The target is PhnF, a GntR-family transcriptional regulator of the phosphonate C-P lyase system, from the Terrabacteria group.

Target sequence: MYRRAPVPLYYQLKELIRDKIRSGEWAEGMRLPSERELCEQYGVSRMTVRQSITDLVHEGLLYREQGRGTFVRRARINQQLDRLTSFTEDMLNRGQTPNARVLSAGMCEADSMVAERLQLPPGQEVFRLYRLRTSDGEPLALELTHIYFPGCERLLEEDLEHNSLYVLLETKYGIALVEALQEVEAGLAGKEEANLLRISPGSPVLLTRRTTYTDHGHPVEYAVSTYRGDRYTFCTRLTREWR

Starting nanobody, numbered sequentially along the chain: QVQLVESGGGLVQAGGSLRLSCAASGNFRYINAMGWYRQTPGSQRELVATIIYNFNGNAGNTNYVDSVKGRFTISGDNAKNTVYLQMSSLKPEDTAVYYCNLVAIVVGEPTYQRYWGQGTQVTVSS

The predicted pose of the binder on its target:
Amino acid sequence: MYRRAPVPLYYQLKELIRDKIRSGEWAEGMRLPSERELCEQYGVSRMTVRQSITDLVHEGLLYREQGRGTFVRRARINQQLDRLTSFTEDMLNRGQTPNARVLSAGMCEADSMVAERLQLPPGQEVFRLYRLRTSDGEPLALELTHIYFPGCERLLEEDLEHNSLYVLLETKYGIALVEALQEVEAGLAGKEEANLLRISPGSPVLLTRRTTYTDHGHPVEYAVSTYRGDRYTFCTRLTREWR
Amino acid sequence: QVQLVESGGGLVQAGGSLRLSCAASGNFRYINAMGWYRQTPGSQRELVATIIYNFNGNAGNTNYVDSVKGRFTISGDNAKNTVYLQMSSLKPEDTAVYYCNLVAIVVGEPTYQRYWGQGTQVTVSS
């Protein structure tokens, strides 16, 4: 860093940090040294560090998590909406390791929305699964899944943290998944969601509602998922015939 | 191209043993499951045994049809994309064509697909 250069110190620090991110010395998702540590390391004032960091946050290269520090922002995932894929398949195709933490699992009575979406009588018992979905250890989504088929209580015995639910349904239970209706909308993270996803309360999220159908046209899964808005862009290719 | 190469079938007397093997080749991004199904003429193909692999590469969950529990053991060699079926205490009702099954994502495909071997005959004489 050249203290006598014609450019301000905050700009010089900003470019140094940008270069570390571009080179990969500071990886996506890495926690930056504290403002105090940066002051000590580069011999600059707190004002200089704060200005450099604030500028990089504004530019979208960094983000702050209140009480946890400043981090290198990860690139957004372009999720294609034109095919029925699972979270597991999407992450594996990106060369990442999908995982889950089961937050709760059990049989419950379907509420009115679940019963409607699964075409069940009111009060029908269904399998309910709530999972935090991770990729390479990063939390990306919360999934609340309701499943009904005769014998679905056996899913309680499955390892749903390290195995694909869709593959289990198709290979072990003989349930072919062929079609889904998926709705996407904007939302805001509640306090518990934000804590689990490692984002601030009130952060933007993408909410999805998916009803998945068998090859016999029966709805078998109704999933409500909350995706980090800073990590996902939902994409589809549209065509139009001209003349 | 996905290929499944099965071996180890044949004729055996009741009470005997056979070991089936199946090696998968292809440009796989991830192998989720390998296993064995069997079929007799006029019947649907039925599950015999599967391994469902977890994301950490360990054999996570094995499943058997009730009629073979305690007699058959499925195992895998992940480094070779190979699955084995050790069949012991064979009975005439185990006579069938045994098909290797693979569930995998091939590089370039968005979803899991199911792949089948050509089948190997197992005949158990009384």

All structures and outcomes here are computed predictions, not measurements.

Q: What happens with proline in place of Tyr53, isoleucine in place of Phe55 and histidine in place of Thr111 in the nanobody?

A: Predicted binding is sharply reduced, and no reliable complex emerges. Phe55, in CDR2, normally rests against target Thr88, Pro98 and the His162–Ser164 loop, so losing its ring may hurt. Proline also constrains CDR2, and histidine adds bulk in CDR3 beside target Thr85 and Glu89. The starting design remains the incumbent, the best so far.

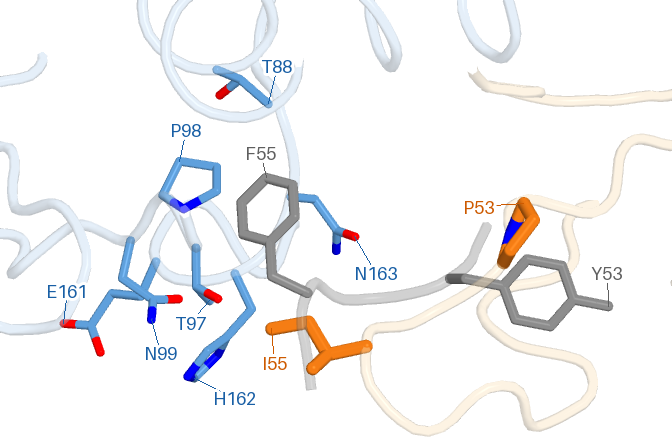
Isoleucine at 55 and proline at 53 near target Thr88, Pro98 and His162, with old side chains gray, new ones orange and target residues blue. Throughout, dashed lines are the polar contacts of just the one model drawn; the text follows the consensus of the predictions, so the two can differ.

Q: How about aspartate in place of Asn54, with isoleucine in place of Phe55?

A: This variant is a poorer predicted binder, and its placement is uncertain. Both original residues lean on target His162. Adding a charge and swapping a flat ring for a branched side chain could each disturb that fit.

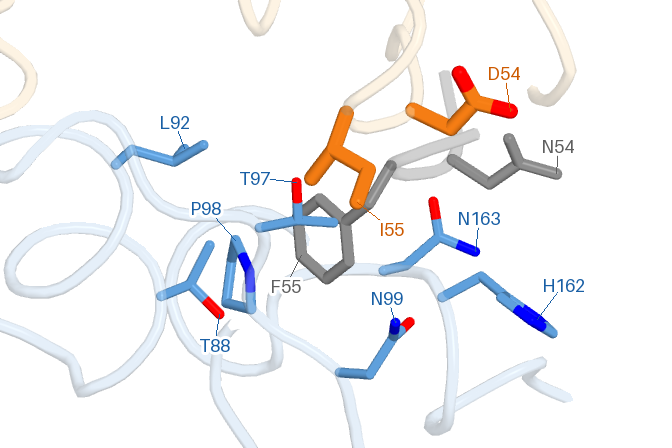
Aspartate at 54 and isoleucine at 55 near target Pro98, His162 and Asn163.

Q: What do proline in place of Ile105 and phenylalanine in place of Tyr112 do?

A: Predicted binding falls steeply, with no trustworthy pose. These CDR3 residues both meet target Glu89, with Ile105 also covering target Leu92. Phenylalanine removes only a hydroxyl, so proline, which can reshape the loop, is the likelier but unproven cause.

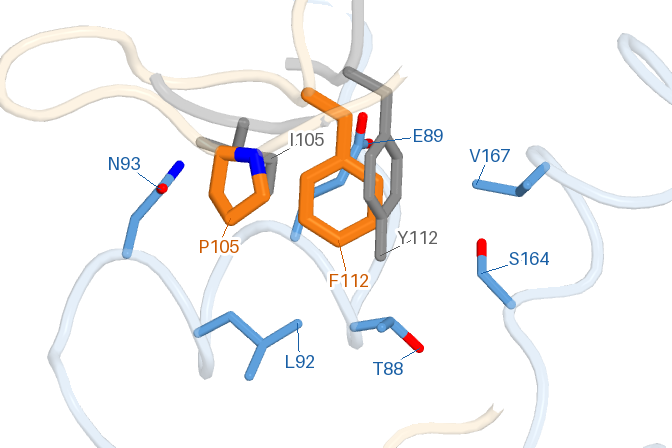
Proline at 105 and phenylalanine at 112 near target Glu89, Leu92 and Val167.

Q: What about threonine in place of Ile52 and histidine in place of Val103?

A: The result is a much poorer predicted binder that the model cannot place with confidence. Ile52 lies against target Leu168, while Val103 grazes target Val167 and Thr171. More polar side chains may suit this largely hydrophobic helix face badly.

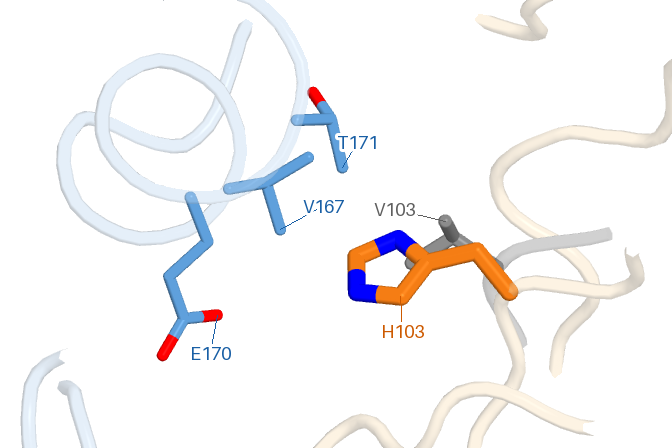
Histidine at 103 beside target Val167, Glu170 and Thr171.

Q: How does the design respond to aspartate in place of Thr111 and asparagine in place of Tyr112?

A: Predicted binding is improved, and this variant becomes the incumbent. Asn112 gives up tyrosine's contact with target Val167, but keeps the backbone hydrogen bond to target Glu89 and adds another through its side chain. An amide is a natural donor for a carboxylate, which may explain the gain. Asp111 stays on target Thr85 and leaves Glu89.

Elsewhere, Asn54 gains a hydrogen bond to target Asn163, and Thr50 and Arg114 engage target Thr171, while Pro110 loses its backbone bond to target Asn93.

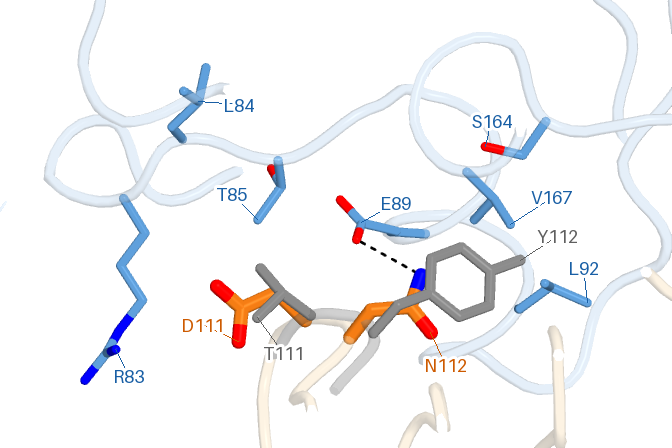
Aspartate at 111 and asparagine at 112 near target Thr85 and Glu89.

Q: What comes of valine in place of Tyr30, tryptophan in place of Ile52 and leucine in place of Pro110?

A: Predicted binding drops far below the incumbent's, and the pose is unreliable. Tryptophan may be too large for the spot Ile52 fills against target Leu168 and Thr171. The variant also shrinks CDR1's cover over target Leu92 and removes a rigid proline beside target Arg83.

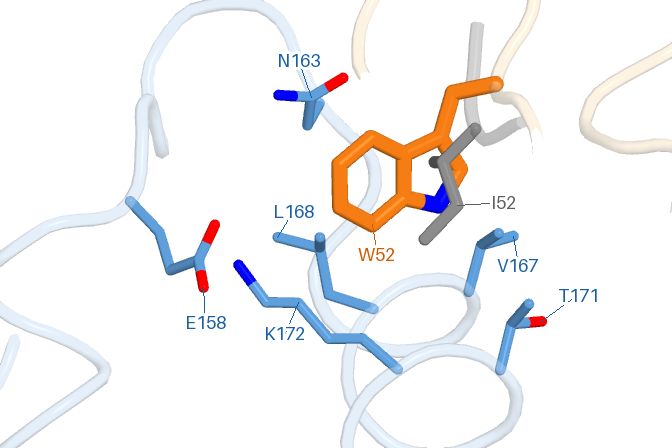
Tryptophan at 52, with the variant overlaid on the earlier design's pose, near target Asn163, Leu168 and Thr171.

Q: What is the effect of leucine in place of Phe55 and aspartate in place of Pro110?

A: Predicted binding is reduced. Leu55 keeps the backbone-to-backbone hydrogen bond with target His162, but misses target Leu92 and Pro98, which the ring reached. Asp110 touches target Arg83 without forming a salt bridge. Either the smaller contact or a looser CDR3 could be responsible.

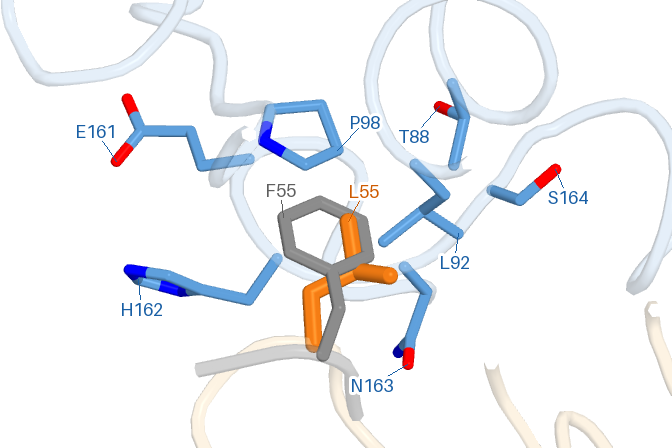
Leucine at 55 among target Thr88, Leu92, Pro98 and His162.

Q: And alanine in place of Ile105, with tyrosine in place of Asn112?

A: This is a far poorer predicted binder, with no convincing docked structure. Alanine lacks the bulk that Ile105 lays across target Glu89, Leu92 and Asn93. Tyrosine also removes the amide that bonds to Glu89, but the starting design docked with Tyr112, so suspicion leans toward alanine.

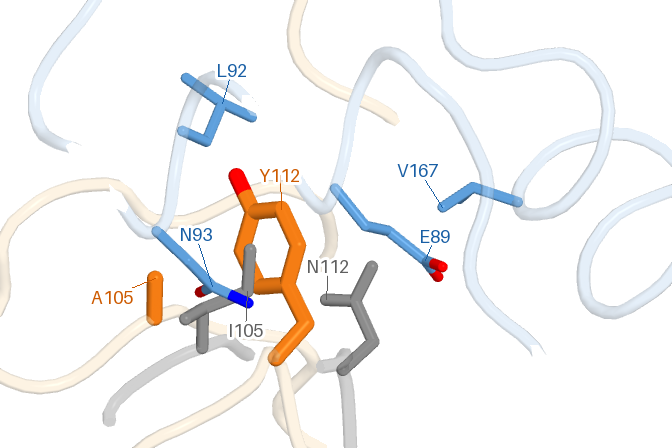
Alanine at 105 and tyrosine at 112 near target Glu89, Leu92 and Asn93.

Q: How do isoleucine in place of Phe55 and arginine in place of Asn56 fare?

A: They give a poorer predicted binder. Ile55 holds target Pro98 and His162, backbone bond included, but loses target Thr88, Leu92 and Asn163. Arg56 only brushes His162, where asparagine sat snugly, and the hydrogen bonds from Asn54 and Arg114 disappear. Isoleucine branches close to the backbone and may be the wrong shape to fill this site.

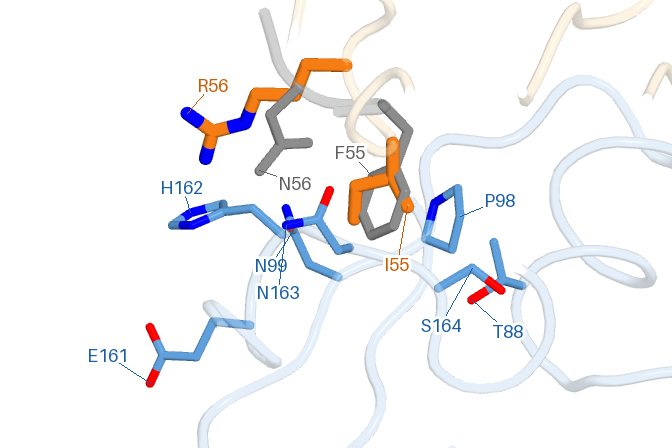
Isoleucine at 55 and arginine at 56 near target Pro98, His162 and Asn163.

Q: What follows from aspartate in place of Asn32 and proline in place of Tyr53?

A: Predicted binding is greatly reduced, leaving no dependable pose. Asn32, in CDR1, sits on target Val167, an unfavorable neighbor for a charge. Tyr53 makes little contact, so any harm from proline probably comes through the shape of CDR2.

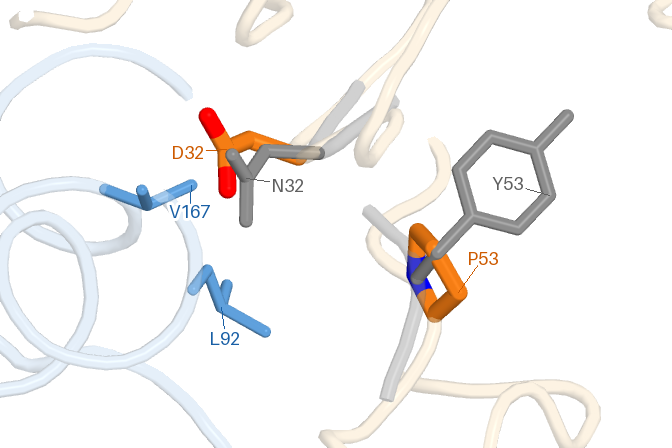
Aspartate at 32 and proline at 53, with target Leu92 and Val167.

Q: What about arginine in place of Asn32 and valine in place of Ile52?

A: The variant is a much poorer predicted binder and does not dock reliably. Arginine brings a long, charged side chain to target Val167, while valine shortens the reach toward target Leu168 and Thr171. Either could spoil the fit against this helix.

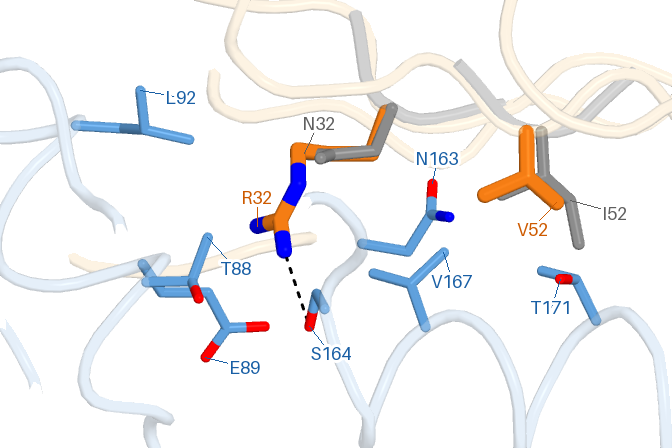
Arginine at 32 and valine at 52 near target Asn163, Val167 and Thr171.

Q: What happens with leucine in place of Glu109 and glutamate in place of Arg114?

A: Predicted binding suffers badly, and the complex is uncertain. Glu109 hardly meets the target, but Arg114 hydrogen-bonds to target Thr171. Reversing its charge next to target Glu170 could replace that bond with repulsion.

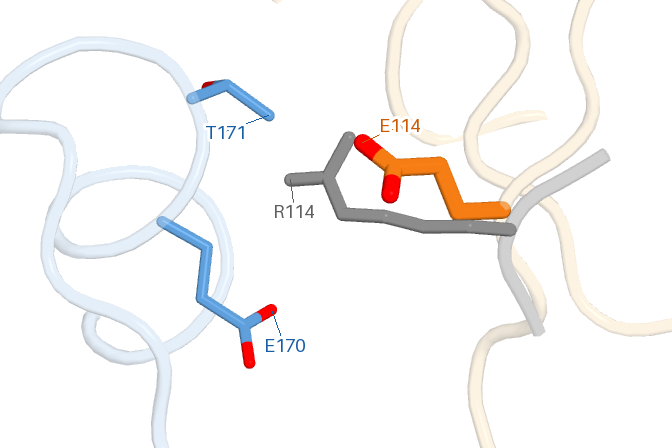
Glutamate at 114 beside target Glu170 and Thr171.

Q: How does the design handle serine in place of Thr50, serine in place of Ile52 and methionine in place of Asn56?

A: Predicted binding is heavily reduced, with no credible pose. The serines strip away carbon that rested on target Leu168 and Thr171, probably leaving a gap. Methionine's effect beside target His162 cannot be separated out.

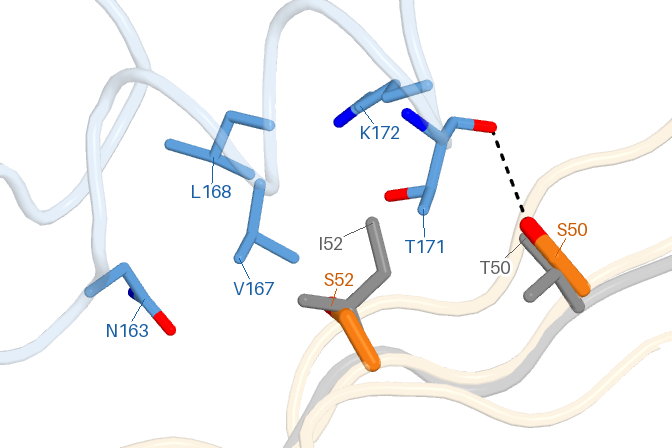
Serines at 50 and 52 near target Val167, Leu168 and Thr171.

Q: What do leucine in place of Thr50, leucine in place of Phe55 and asparagine in place of Asp111 do?

A: They make a better predicted binder, the new incumbent. Leu50 offers target Thr171 a larger hydrophobic surface. Leu55 again keeps its backbone bond to target His162 while missing target Leu92 and Pro98. Asn111 loosens its hold on target Thr85 and removes a negative charge near target Glu89.

Pro110 regains its backbone bond to target Asn93, though other contacts go, including Asn54's bond to target Asn163. Since Leu55 also appeared in a losing variant, the gain may come from its partners, but the contacts do not settle this.

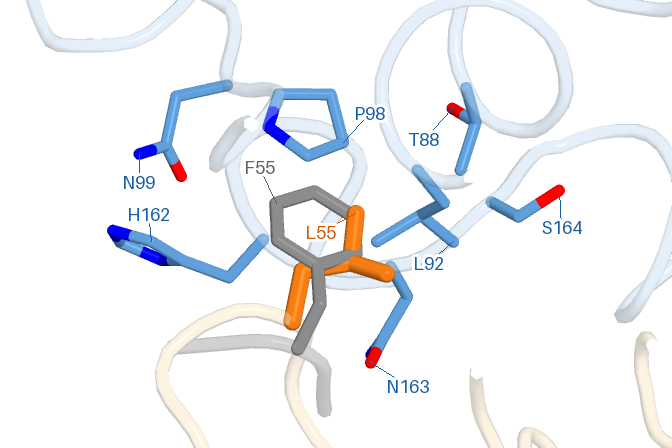
Leucine at 55 near target Thr88, His162 and Asn163.

Q: How about valine in place of Ala33 and methionine in place of Asn112?

A: Predicted binding is reduced by a wide margin. Met112 keeps the backbone bond to target Glu89 and reaches target Val167, but cannot replace the amide's hydrogen bond. Val33, like alanine, only skims target Val167 and Thr171. Arg29 loses its bond to target Asn93, while Asn111 gains one to the backbone of target Leu84. The two lost bonds plausibly outweigh the additions.

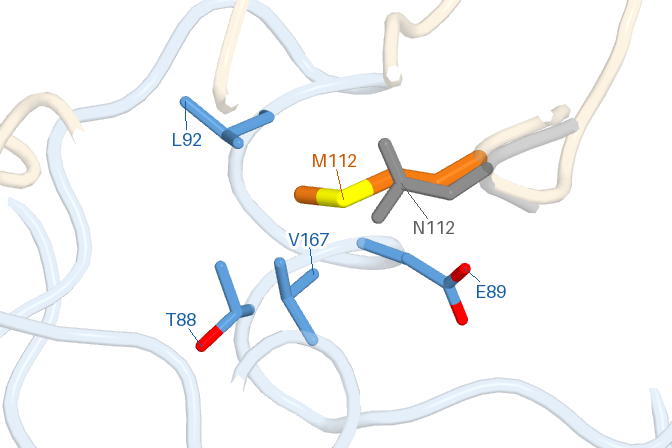
Methionine at 112 near target Glu89, Leu92 and Val167.

Q: What is the effect of alanine in place of Tyr53 and arginine in place of Glu109?

A: Predicted binding is improved, and both changes join the incumbent. Tyr53 made only glancing contact with target Asn163, whereas Ala53 hydrogen-bonds to it through the backbone. Framework residue Asn61 now bonds to Asn163 too, while framework Tyr37 and CDR3's Arg114 bond to the backbones of target Thr171 and Glu170, respectively.

Removing the ring may let the nanobody settle closer. Arg109 remains at the fringe of target Asn93, though its charge could contribute.

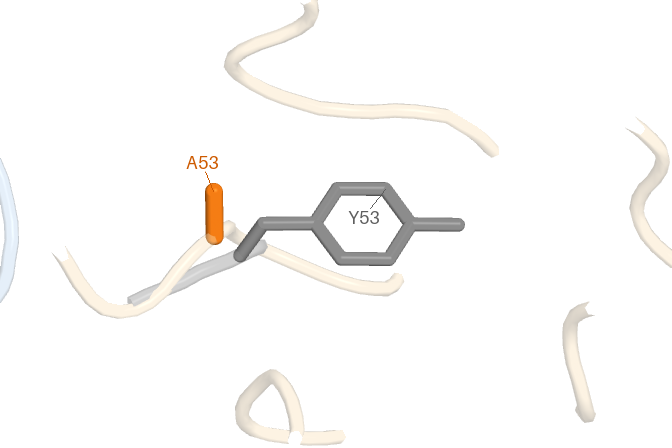
Alanine in place of Tyr53, with no target residue near enough to be drawn.

Q: What comes of aspartate in place of Asn54 and threonine in place of Asn111?

A: This variant is a poorer predicted binder. In the incumbent, Asn54 once more hydrogen-bonds to target Asn163. Aspartate loses that bond and puts a negative charge near target Asp159. This probably outweighs Thr111's closer fit against target Thr85 and Glu89, and a new bond from Asn56 to target Asn99.

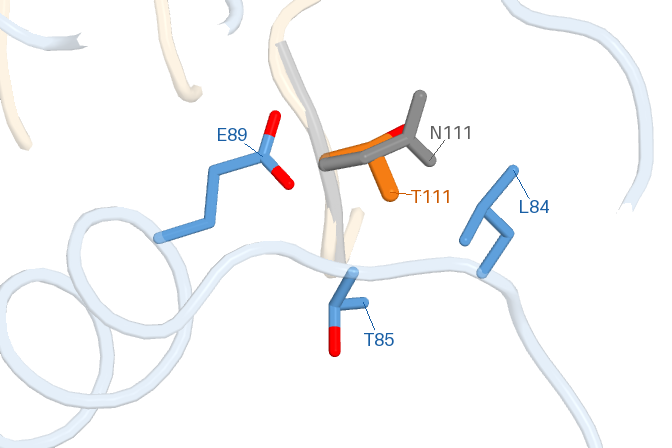
Threonine at 111 beside target Leu84, Thr85 and Glu89.

The best design overall is the incumbent carrying Leu50, Ala53, Leu55, Arg109, Asn111 and Asn112. It is a far better predicted binder than the start, with a confidently modelled interface.

Final sequence: QVQLVESGGGLVQAGGSLRLSCAASGNFRYINAMGWYRQTPGSQRELVALIIANLNGNAGNTNYVDSVKGRFTISGDNAKNTVYLQMSSLKPEDTAVYYCNLVAIVVGRPNNQRYWGQGTQVTVSS

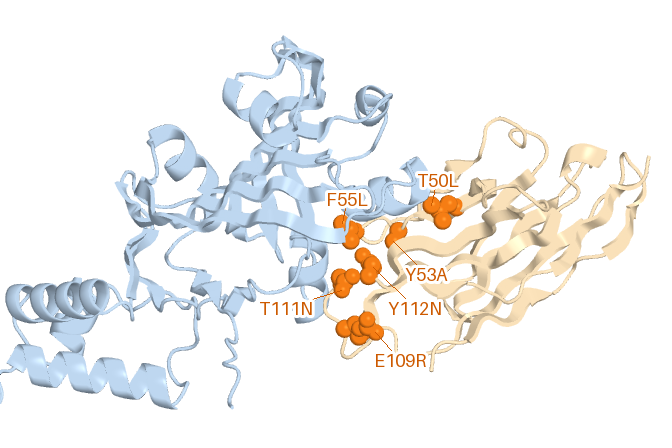
The whole final complex, with the target pale blue, the nanobody pale orange and side chains that differ from the start as orange spheres.

Because changes always came in groups, the lessons for single positions are inferences. The predictions favor hydrophobic cover on two target helices: the nanobody's Tyr30 and Ile105 over target Leu92, and its Leu50 and Ile52 against target Thr171 and Leu168. Every variant that replaced Ile52 or Ile105 fared much worse.

At the target's His162–Asn163 loop, they favor a small residue at nanobody position 53, a neutral amide at 54, and leucine or phenylalanine at 55, whose backbone pairs with His162. Asn61 adds to this network. Around these contacts, they favor polar anchors: Asn112 for target Glu89, Arg29 and the Pro110 backbone for target Asn93, and Tyr37, Asn63 and Arg114 for target Glu170–Lys172.

The predictions argue against proline at nanobody position 53 or 105, isoleucine at 55, a charge at 32 facing target Val167, and acidic residues at 54 or 114, near the target's own Asp159 and Glu170.